# Tuning a minibinder against a UPF0033 domain-containing protein

The starting design is a 75-residue minibinder, modelled against a UPF0033 domain-containing protein from Bacillota.

Target: MEIKKLNCEKMACPMPVIKTKQELEGIEKGALEVTVDNKTAKENLLKLAASLEMAVELKEEENLFKITFIKTKEGSTRQSNEQELEEIKIEAQNEVVLIGSNLLGSGDEELGKILMKGFIYTLSETKPYPKKMLFINSGVKLTAENEEAIENLKKMEAEGVEILSCGTCLDFYNIKGNLAVGRVANMYDIVEALKQNPNRLAV

Starting binder: SREYERFFRPVPNITAEAFRRRLDDVRDFFRRASDDDREDILFILEVLIERYADDEHLPGGADMARDALDYLRSQ

In silico complex, binder last:
């Protein structure tokens, strides 16, 4: 018997769960090995298996996780916990990232600049993208003055990420005319974006 | 309704002793299992033979799964 394979390396939540469910729906009776490269994806796949009441086997090698789903009956995926799956999917699709400084973390300034550069680069290289990115305080320097950040943010904007920079903050630093990616937003827009999107990451 | 699933919960890099214990527990359950659960268990064991065929972390795992499958089919 042949085990079907699905490679979900370099995929962020919720894509491994979505793709796995889609592949399992296409299997009448059989097995699917899913490969992921992070613990969050592994844990979400194990939650999916539990909600579908499917037997699974787990293999771990050096930061690769291979989960083998064993589907014994057609239609078992249709009785999954749709509410749990929908919550995972909504959470990832509605992610909002608030960037409150040009530094990642509070500590050494030079290290903080290096870490923020890496953070924005990593976001631009991993799907799915957040729905919105919000820049306040010294964070607006990233959308107006930081050439490398602007390049990575433009990549994300081209694929539908809404990029908002606090207008008051841009005025304070006298860099509003330098805004190179996204648009100017007021504090009402920023607060509404945060309130309407409970899946939030603040850095 | 799928009482057997508790015997196939994920254990990362399962040891030979733990795998043997799991298969022993499955053998004990199979005697009282419904026809539907028996069919599922036999299919799962077929998958485990393939899953462990070349697994370096559990050498002999495919043989253990095959032995369990052959035994249960003879019952």
């Amino acid at each position: 018997m042949e085990i079907k394979k699905l490679n979900c390396e370099k995929m962020a939540c919720p894509m491994p769960v979505i793709k796995t469910k889609q592949e399992l729906e296409g299997i009448e009776k059989g097995a699917l090995e899913v490969t992921v490269d992070n613990k969050t994806a592994k844990e979400n796949l194990l939650k999916l298996a539990a909600s579908l009441e499917m037997a699974v086997e787990l293999k771990e090698e050096e930061n690769l996780f291979k989960i083998t789903f064993i589907k014994t009956k057609e239609g078992s995926t249709r009785q999954s916990n749709e509410q749990e799956l929908e919550e995972i999917k909504i959470e990832a699709q509605n992610e909002v990232v608030l960037i409150g400084s040009n530094l990642l973390g509070s500590g050494d300034e030079e290290l903080g600049k290096i870490l923020m550069k890496g953070f924005i680069y990593t976001l631009s290289e991993t799907k799915p993208y957040p729905k919105k990115m919000l820049f306040i305080n010294s964070g607006v320097k990233l959308t107006a003055e930081n050439e490398e950040a602007i390049e990575n943010l433009k990549k994300m904007e081209a694929e539908g990420v809404e990029i908002l920079s606090c207008g008051t903050c841009l005025d304070f630093y006298n860099i509003k005319g330098n805004l190179a990616v996204g648009r100017v937003a007021n504090m009402y827009d920023i607060v509404e974006a945060l309130k309407q999107n409970p899946n939030r990451l603040a850095v | 309704s799928r009482e057997y699933e508790r015997f196939f919960r994920p254990v990362p890099n399962i040891t030979a002793e733990a795998f043997r214990r799991r298969l022993d527990d499955v053998r004990d359950f199979f005697r009282r299992a419904s026809d539907d659960d028996r069919e599922d268990i036999l299919f799962i064991l077929e998958v485990l033979i393939e899953r462990y065929a070349d697994d370096e972390h559990l050498p002999g795992g495919a043989d253990m799964a095959r032995d369990a499958l052959d035994y249960l089919r003879s019952q």

The binder's third helix lies across target strands and loops, with Phe43, Ile44 and Val47 gathered around target Ile70. A loop carrying Phe8, Pro10, Pro12 and Asn13 runs along target residues 55 to 60. Salt bridges link Arg22, Asp40 and Asp55 to target Glu57, Lys73 and Lys59, respectively.

Every structure and outcome here is computed, and nothing has been measured. Each candidate is compared with the best design so far, the parent sequence. Residues are the binder's unless marked as the target's.

## 1. What do R2Y, F43H and Y52W do?

Arg2 hydrogen-bonds to the backbone of target Glu53, Phe43 rests on target Lys29, Gly30, Ile70 and Thr72, and Tyr52 hydrogen-bonds to target Glu57. The candidate is strongly disfavored by the calculation, with no reliable pose. Polar histidine may suit the phenylalanine's site poorly, but any of the swaps could be responsible.

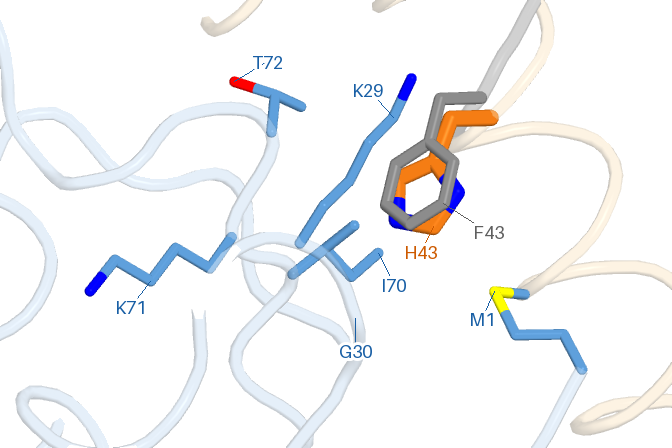
F43H near target Lys29, Gly30, Ile70 and Thr72, with the old side chain gray, the new one orange and target residues blue. Dashes in these pictures mark polar contacts in a single prediction; the text follows the consensus of the predictions, so the two can differ.

## 2. How do R9V and V47Q fare?

Arg9 only grazes target Val56, while Val47 nestles against target Met1, Ala31 and Ile70. Predicted affinity is far lower, and the binder cannot be placed with confidence. Glutamine's amide in a nonpolar patch is a plausible cause, though untested alone.

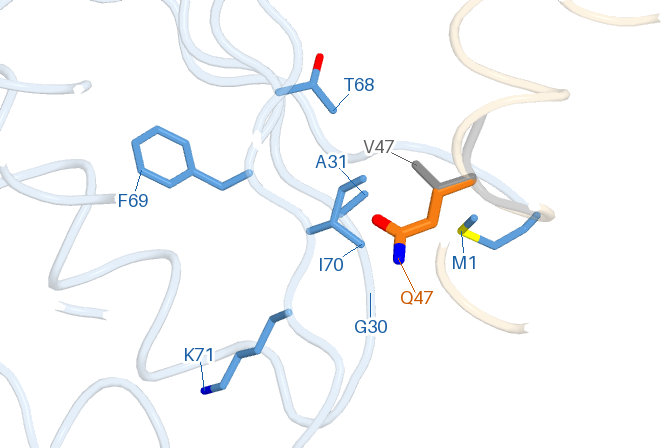
V47Q laid onto the parent's pose, near target Met1, Ala31 and Ile70.

## 3. What comes of E5Y, V11I and E50M?

Glu5 sits against target Glu53, a like charge. Val11 brushes target Leu58, and Glu50 leans on target Ile3. The predicted effect is positive, and this becomes the parent sequence.

Tyr5 lies against target Glu53 and Met54, Met50 spans target Met1, Glu2 and Ile3, and Ile11 still only brushes target Leu58. Arg2 adds a hydrogen bond to the backbone of target Leu52. Less charge repulsion and more nonpolar contact probably both help.

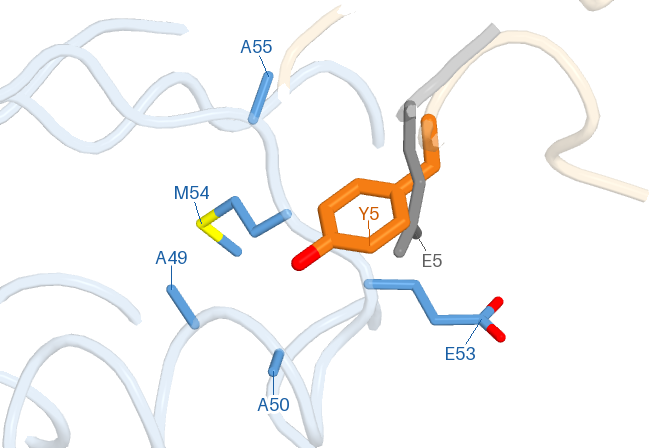
E5Y beside target Glu53 and Met54.

## 4. What happens with Y5E and M50E?

These swaps restore both glutamates and keep Ile11, giving up the tyrosine on target Glu53 and Met54 and the methionine on target residues 1 to 3. Predicted affinity is lower. Glu5 again faces target Glu53, and Glu50 touches target Met1 and Ile3 but not Glu2. Tyr5 and Met50 therefore seem to matter, although their shares cannot be separated.

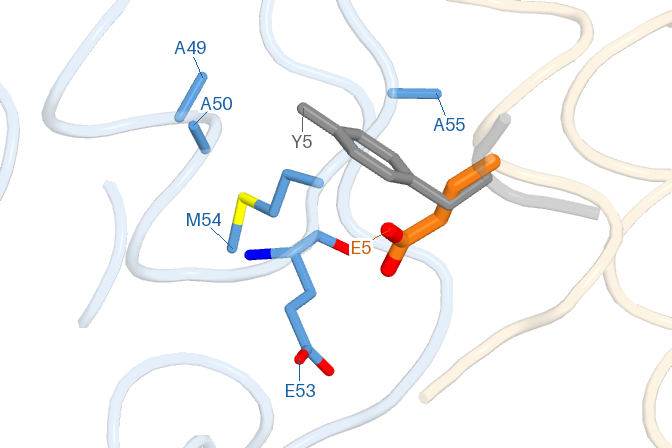
Y5E beside target Glu53 and Met54.

## 5. Where do F8I, I11V and D40M lead?

Phe8 covers target Ala55, and Ile11 skims target Leu58. Asp40 hydrogen-bonds to target Thr72 and pairs with target Lys73. The combination is expected to reduce affinity sharply, and no dependable pose emerges. Methionine cannot form the aspartate's salt bridge, and isoleucine lacks the ring's broad face, so either loss could contribute.

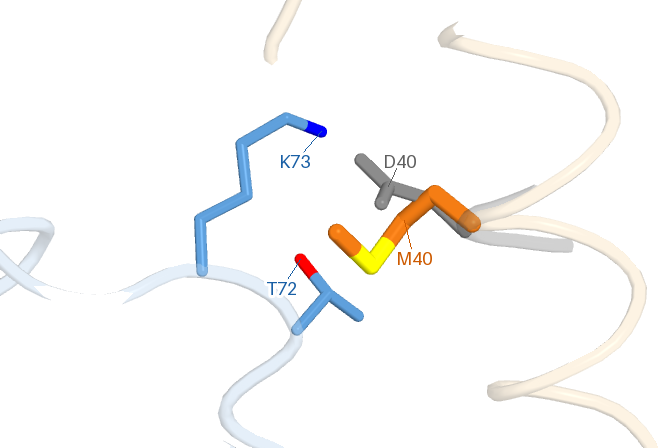
D40M laid onto the parent's pose, near target Thr72 and Lys73.

## 6. What is the effect of F8S, P10R and L48M?

Phe8 contacts target Ala55, Pro10 fits against target Leu46, Val56 and Leu58, and Leu48 lies on target Glu57. The swaps are predicted to impair binding severely. Met48 keeps its contact, but Ser8 hardly reaches target Ala55 and Arg10 has no lasting partner. The loop has probably lost its nonpolar grip.

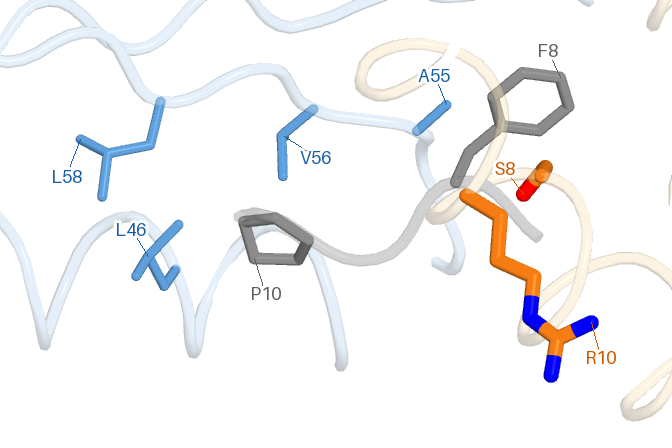
F8S and P10R near target Leu46, Ala55, Val56 and Leu58.

## 7. How does the loop take P10Q and N13L?

Pro10 occupies that same hydrophobic patch, while Asn13 hydrogen-bonds to the backbone of target Leu58 and Glu60. This pair is disfavored by the calculation. Gln10 only grazes target Val56, and Leu13 makes no steady contact. Phe8 gains a backbone hydrogen bond to target Val56, apparently too little to compensate.

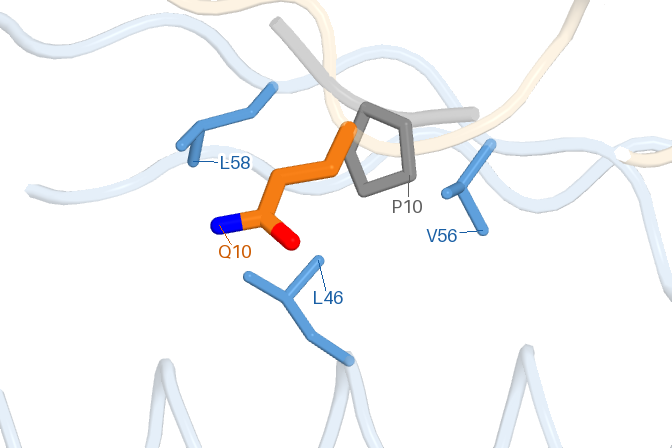
P10Q near target Leu46, Val56 and Leu58.

## 8. What about Y5A, P10Q and F43Y?

Tyr5 rests on target Glu53 and Met54, Pro10 on its hydrophobic patch, and Phe43 on target Met1, Lys29, Gly30, Ile70 and Thr72. The predicted effect is strongly negative.

Ala5 scarcely reaches the target, and Gln10 keeps only target Leu46. Tyr43 hydrogen-bonds to the backbone of target Gly30 but leaves target Thr72. Thinner packing at several sites likely outweighs the new bond.

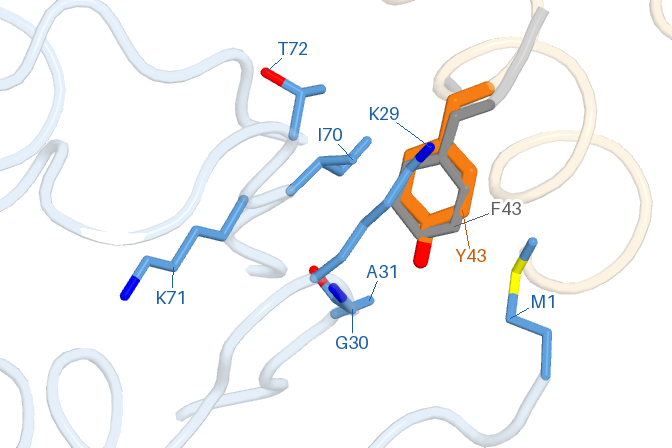
F43Y near target Met1, Lys29, Gly30, Ile70 and Thr72.

## 9. Do R31P and H57Q make a difference?

Arg31, in the second helix, has no steady target contact, while His57, in a loop, hydrogen-bonds to target Glu61. The pair is expected to enhance affinity, and both swaps join the parent sequence. Neither new residue holds a contact, and Arg2 loses its bond to target Leu52, so the contacts do not explain the gain.

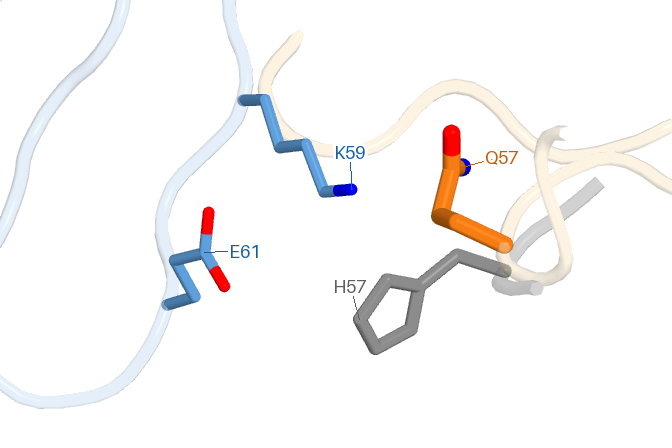
H57Q near target Lys59 and Glu61.

## 10. What follows from D36A, A65S and Y71E?

Asp36 lightly touches target Lys73, while Ala65 and Tyr71, in the fourth helix, have no regular target partners. Predicted affinity is much lower. None of the replacements engages the target, and Arg2 even regains its bond to target Leu52. The contacts offer little explanation, though the binder's own fold could be affected.

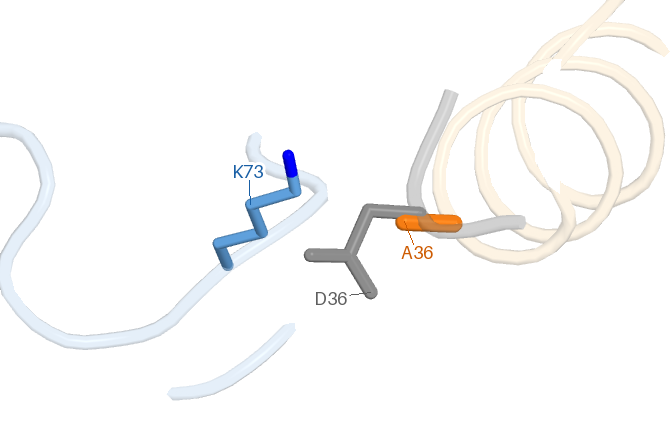
D36A near target Lys73.

## 11. How does the third helix respond to F43W, V47F and R51K?

Phe43 and Val47 share target Met1 and Ile70, while Arg51 brushes target Ile3, Glu57, Lys59 and Thr68. The candidate is predicted to impair binding.

Phe47 adds target Ile3 and Thr68, and Lys51 settles on target Glu57 and Thr68, but Trp43 loses target Gly30 and Ile70. Ile44 leaves target Ala55, and both Leu48 and Arg22 part from target Glu57. The larger rings may shift how the helix sits.

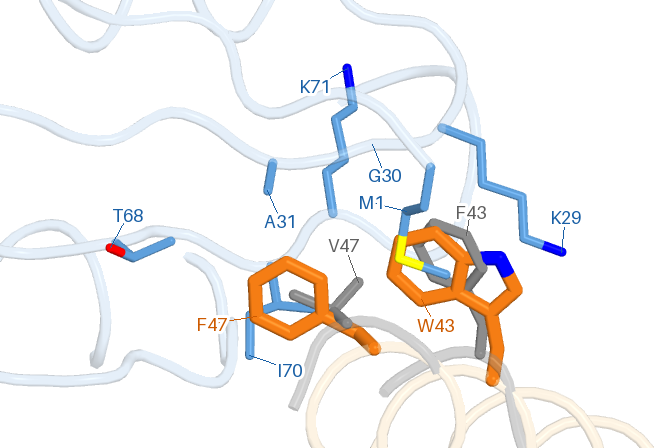
F43W and V47F near target Met1, Gly30, Ala31, Thr68 and Ile70.

## 12. What do R27I and I44V bring?

Arg27 has no stable target contact, whereas Ile44 touches target Ala55, Ile70 and Thr72. The calculation strongly disfavors the pair. Ile27 stays off the interface, and the shorter Val44 no longer reaches target Thr72, which Tyr4 now contacts. Looser packing under the helix may contribute, but the size of the drop is unexplained.

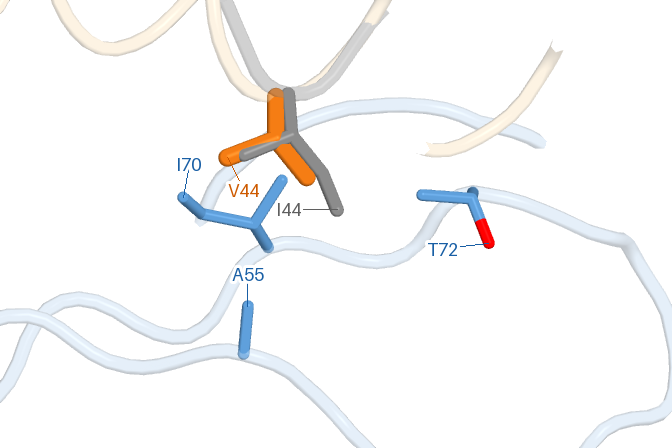
I44V near target Ala55, Ile70 and Thr72.

## 13. How do F43Y, Y52N and D55Q play out?

Phe43 sits in its site by target Gly30, Tyr52 both rests on and hydrogen-bonds to target Glu57, and Asp55 pairs with target Lys59. Predicted affinity is far lower.

Tyr43 keeps the ring's contacts and bonds to target Gly30. Asn52 retains only the hydrogen bond, and Gln55 loses the salt bridge. Arg51 pairs with target Glu33 and Glu57 but nears target Lys59, while Arg22 lets go of target Glu57 and Asn13 of target Leu58. Disruption of this polar network is a likely cost.

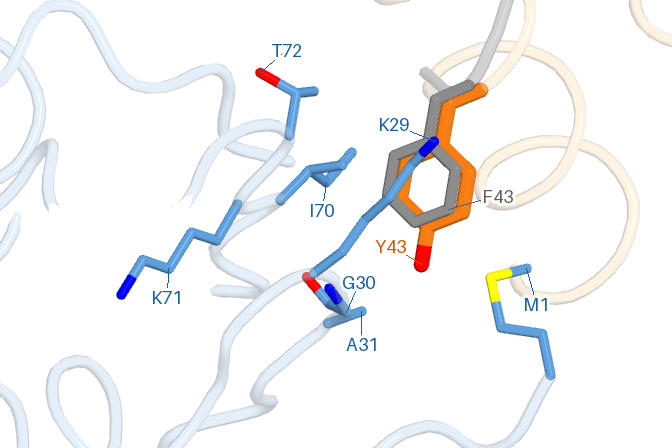
F43Y near target Lys29, Gly30, Ile70 and Thr72.

## 14. What results from Y5N, P12L and F43Y?

In this parent, Tyr5 covers target Ala50, Glu53 and Met54. Pro12 lies on target Leu58 and Glu60, and Phe43 is seated as before. The predicted effect is negative.

Asn5 trades its packing for a hydrogen bond to the backbone of target Glu53, Leu12 adds target Lys59, and Tyr43 again bonds to target Gly30. The new contacts may not repay the loss of the ring at 5 and proline's rigidity at 12.

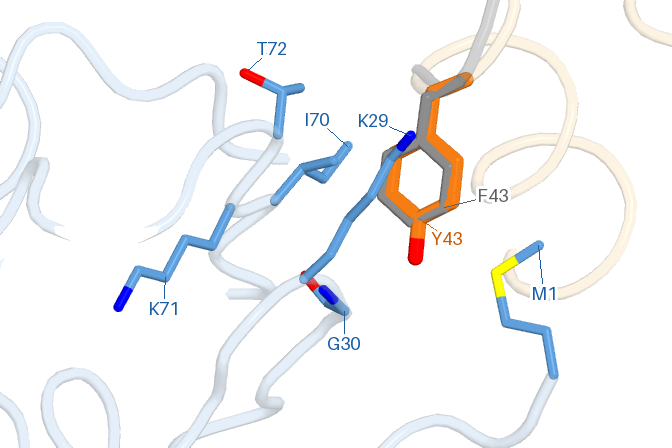
F43Y near target Met1, Gly30, Ile70 and Thr72.

## 15. What happens when D36A meets I44V?

Asp36 grazes target Lys73, and Ile44 bridges target Ala55, Ile70 and Thr72. Together the swaps are expected to reduce affinity. Ala36 makes no lasting contact, Val44 again yields target Thr72 to Tyr4, and Arg2 loses a hydrogen bond to target Glu53. The repeated pattern suggests that isoleucine's extra carbon is useful, though I44V is never tested alone.

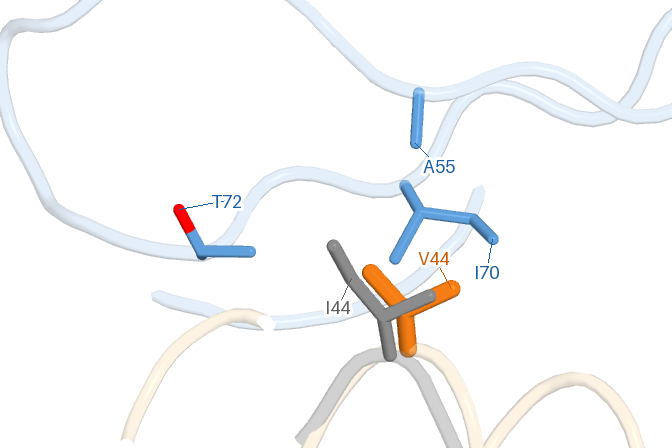
I44V beside target Ala55, Ile70 and Thr72.

## 16. What is the effect of D36P, F43Y and V47Y?

Asp36 is just within reach of target Lys73, while Phe43 and Val47 meet over target Met1 and Ile70. The candidate is heavily disfavored by the calculation and has no trustworthy pose. Tyr43 is accommodated in other models, so crowding by Tyr47 or a helix disturbed by Pro36 may be involved.

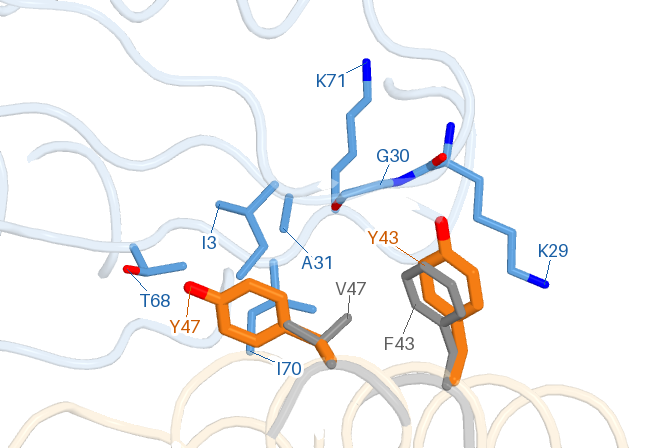
F43Y and V47Y laid onto the parent's pose, near target Gly30, Ala31 and Ile70.

## What this target wants from a binder

The best design is candidate 9, carrying E5Y, V11I, R31P, E50M and H57Q. Its interface is modelled confidently, and its predicted affinity is far higher than the starting design's.

Final binder: SREYYRFFRPIPNITAEAFRRRLDDVRDFFPRASDDDREDILFILEVLIMRYADDEQLPGGADMARDALDYLRSQ

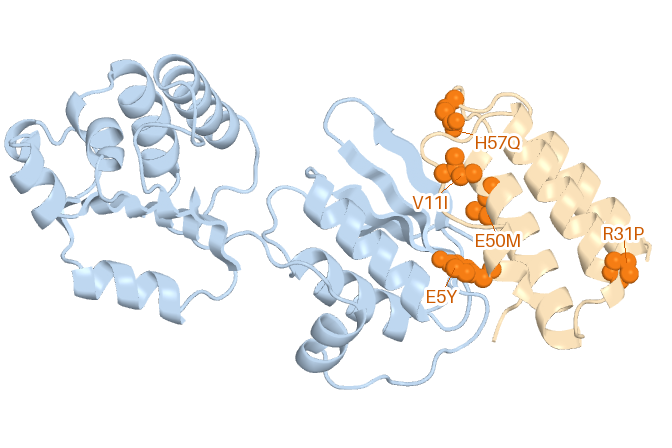
The final complex, with the target pale blue, the binder pale orange and side chains that differ from the start as orange spheres.

The predictions favor a closely fitted hydrophobic core around target Ile70: phenylalanine at binder position 43, isoleucine at 44 and compact valine at 47. Along the loop, they favor keeping Phe8, Pro10 and Pro12 for packing and Asn13 for hydrogen bonds to the target backbone. At the edges, Tyr5 and Met50 together are preferred to glutamates.

The favored polar contacts are Asp40 with target Thr72 and Lys73, Arg22 and Tyr52 with target Glu57, and Asp55 with target Lys59. Pro31 and Gln57 are favored as a pair, for reasons the contacts do not reveal.

The predictions argue against polar or bulkier side chains in the core, polar replacements for Pro10, an acid facing target Glu53, and trading packing for a lone hydrogen bond. Because every candidate combines swaps, these preferences are inferred from groups of changes.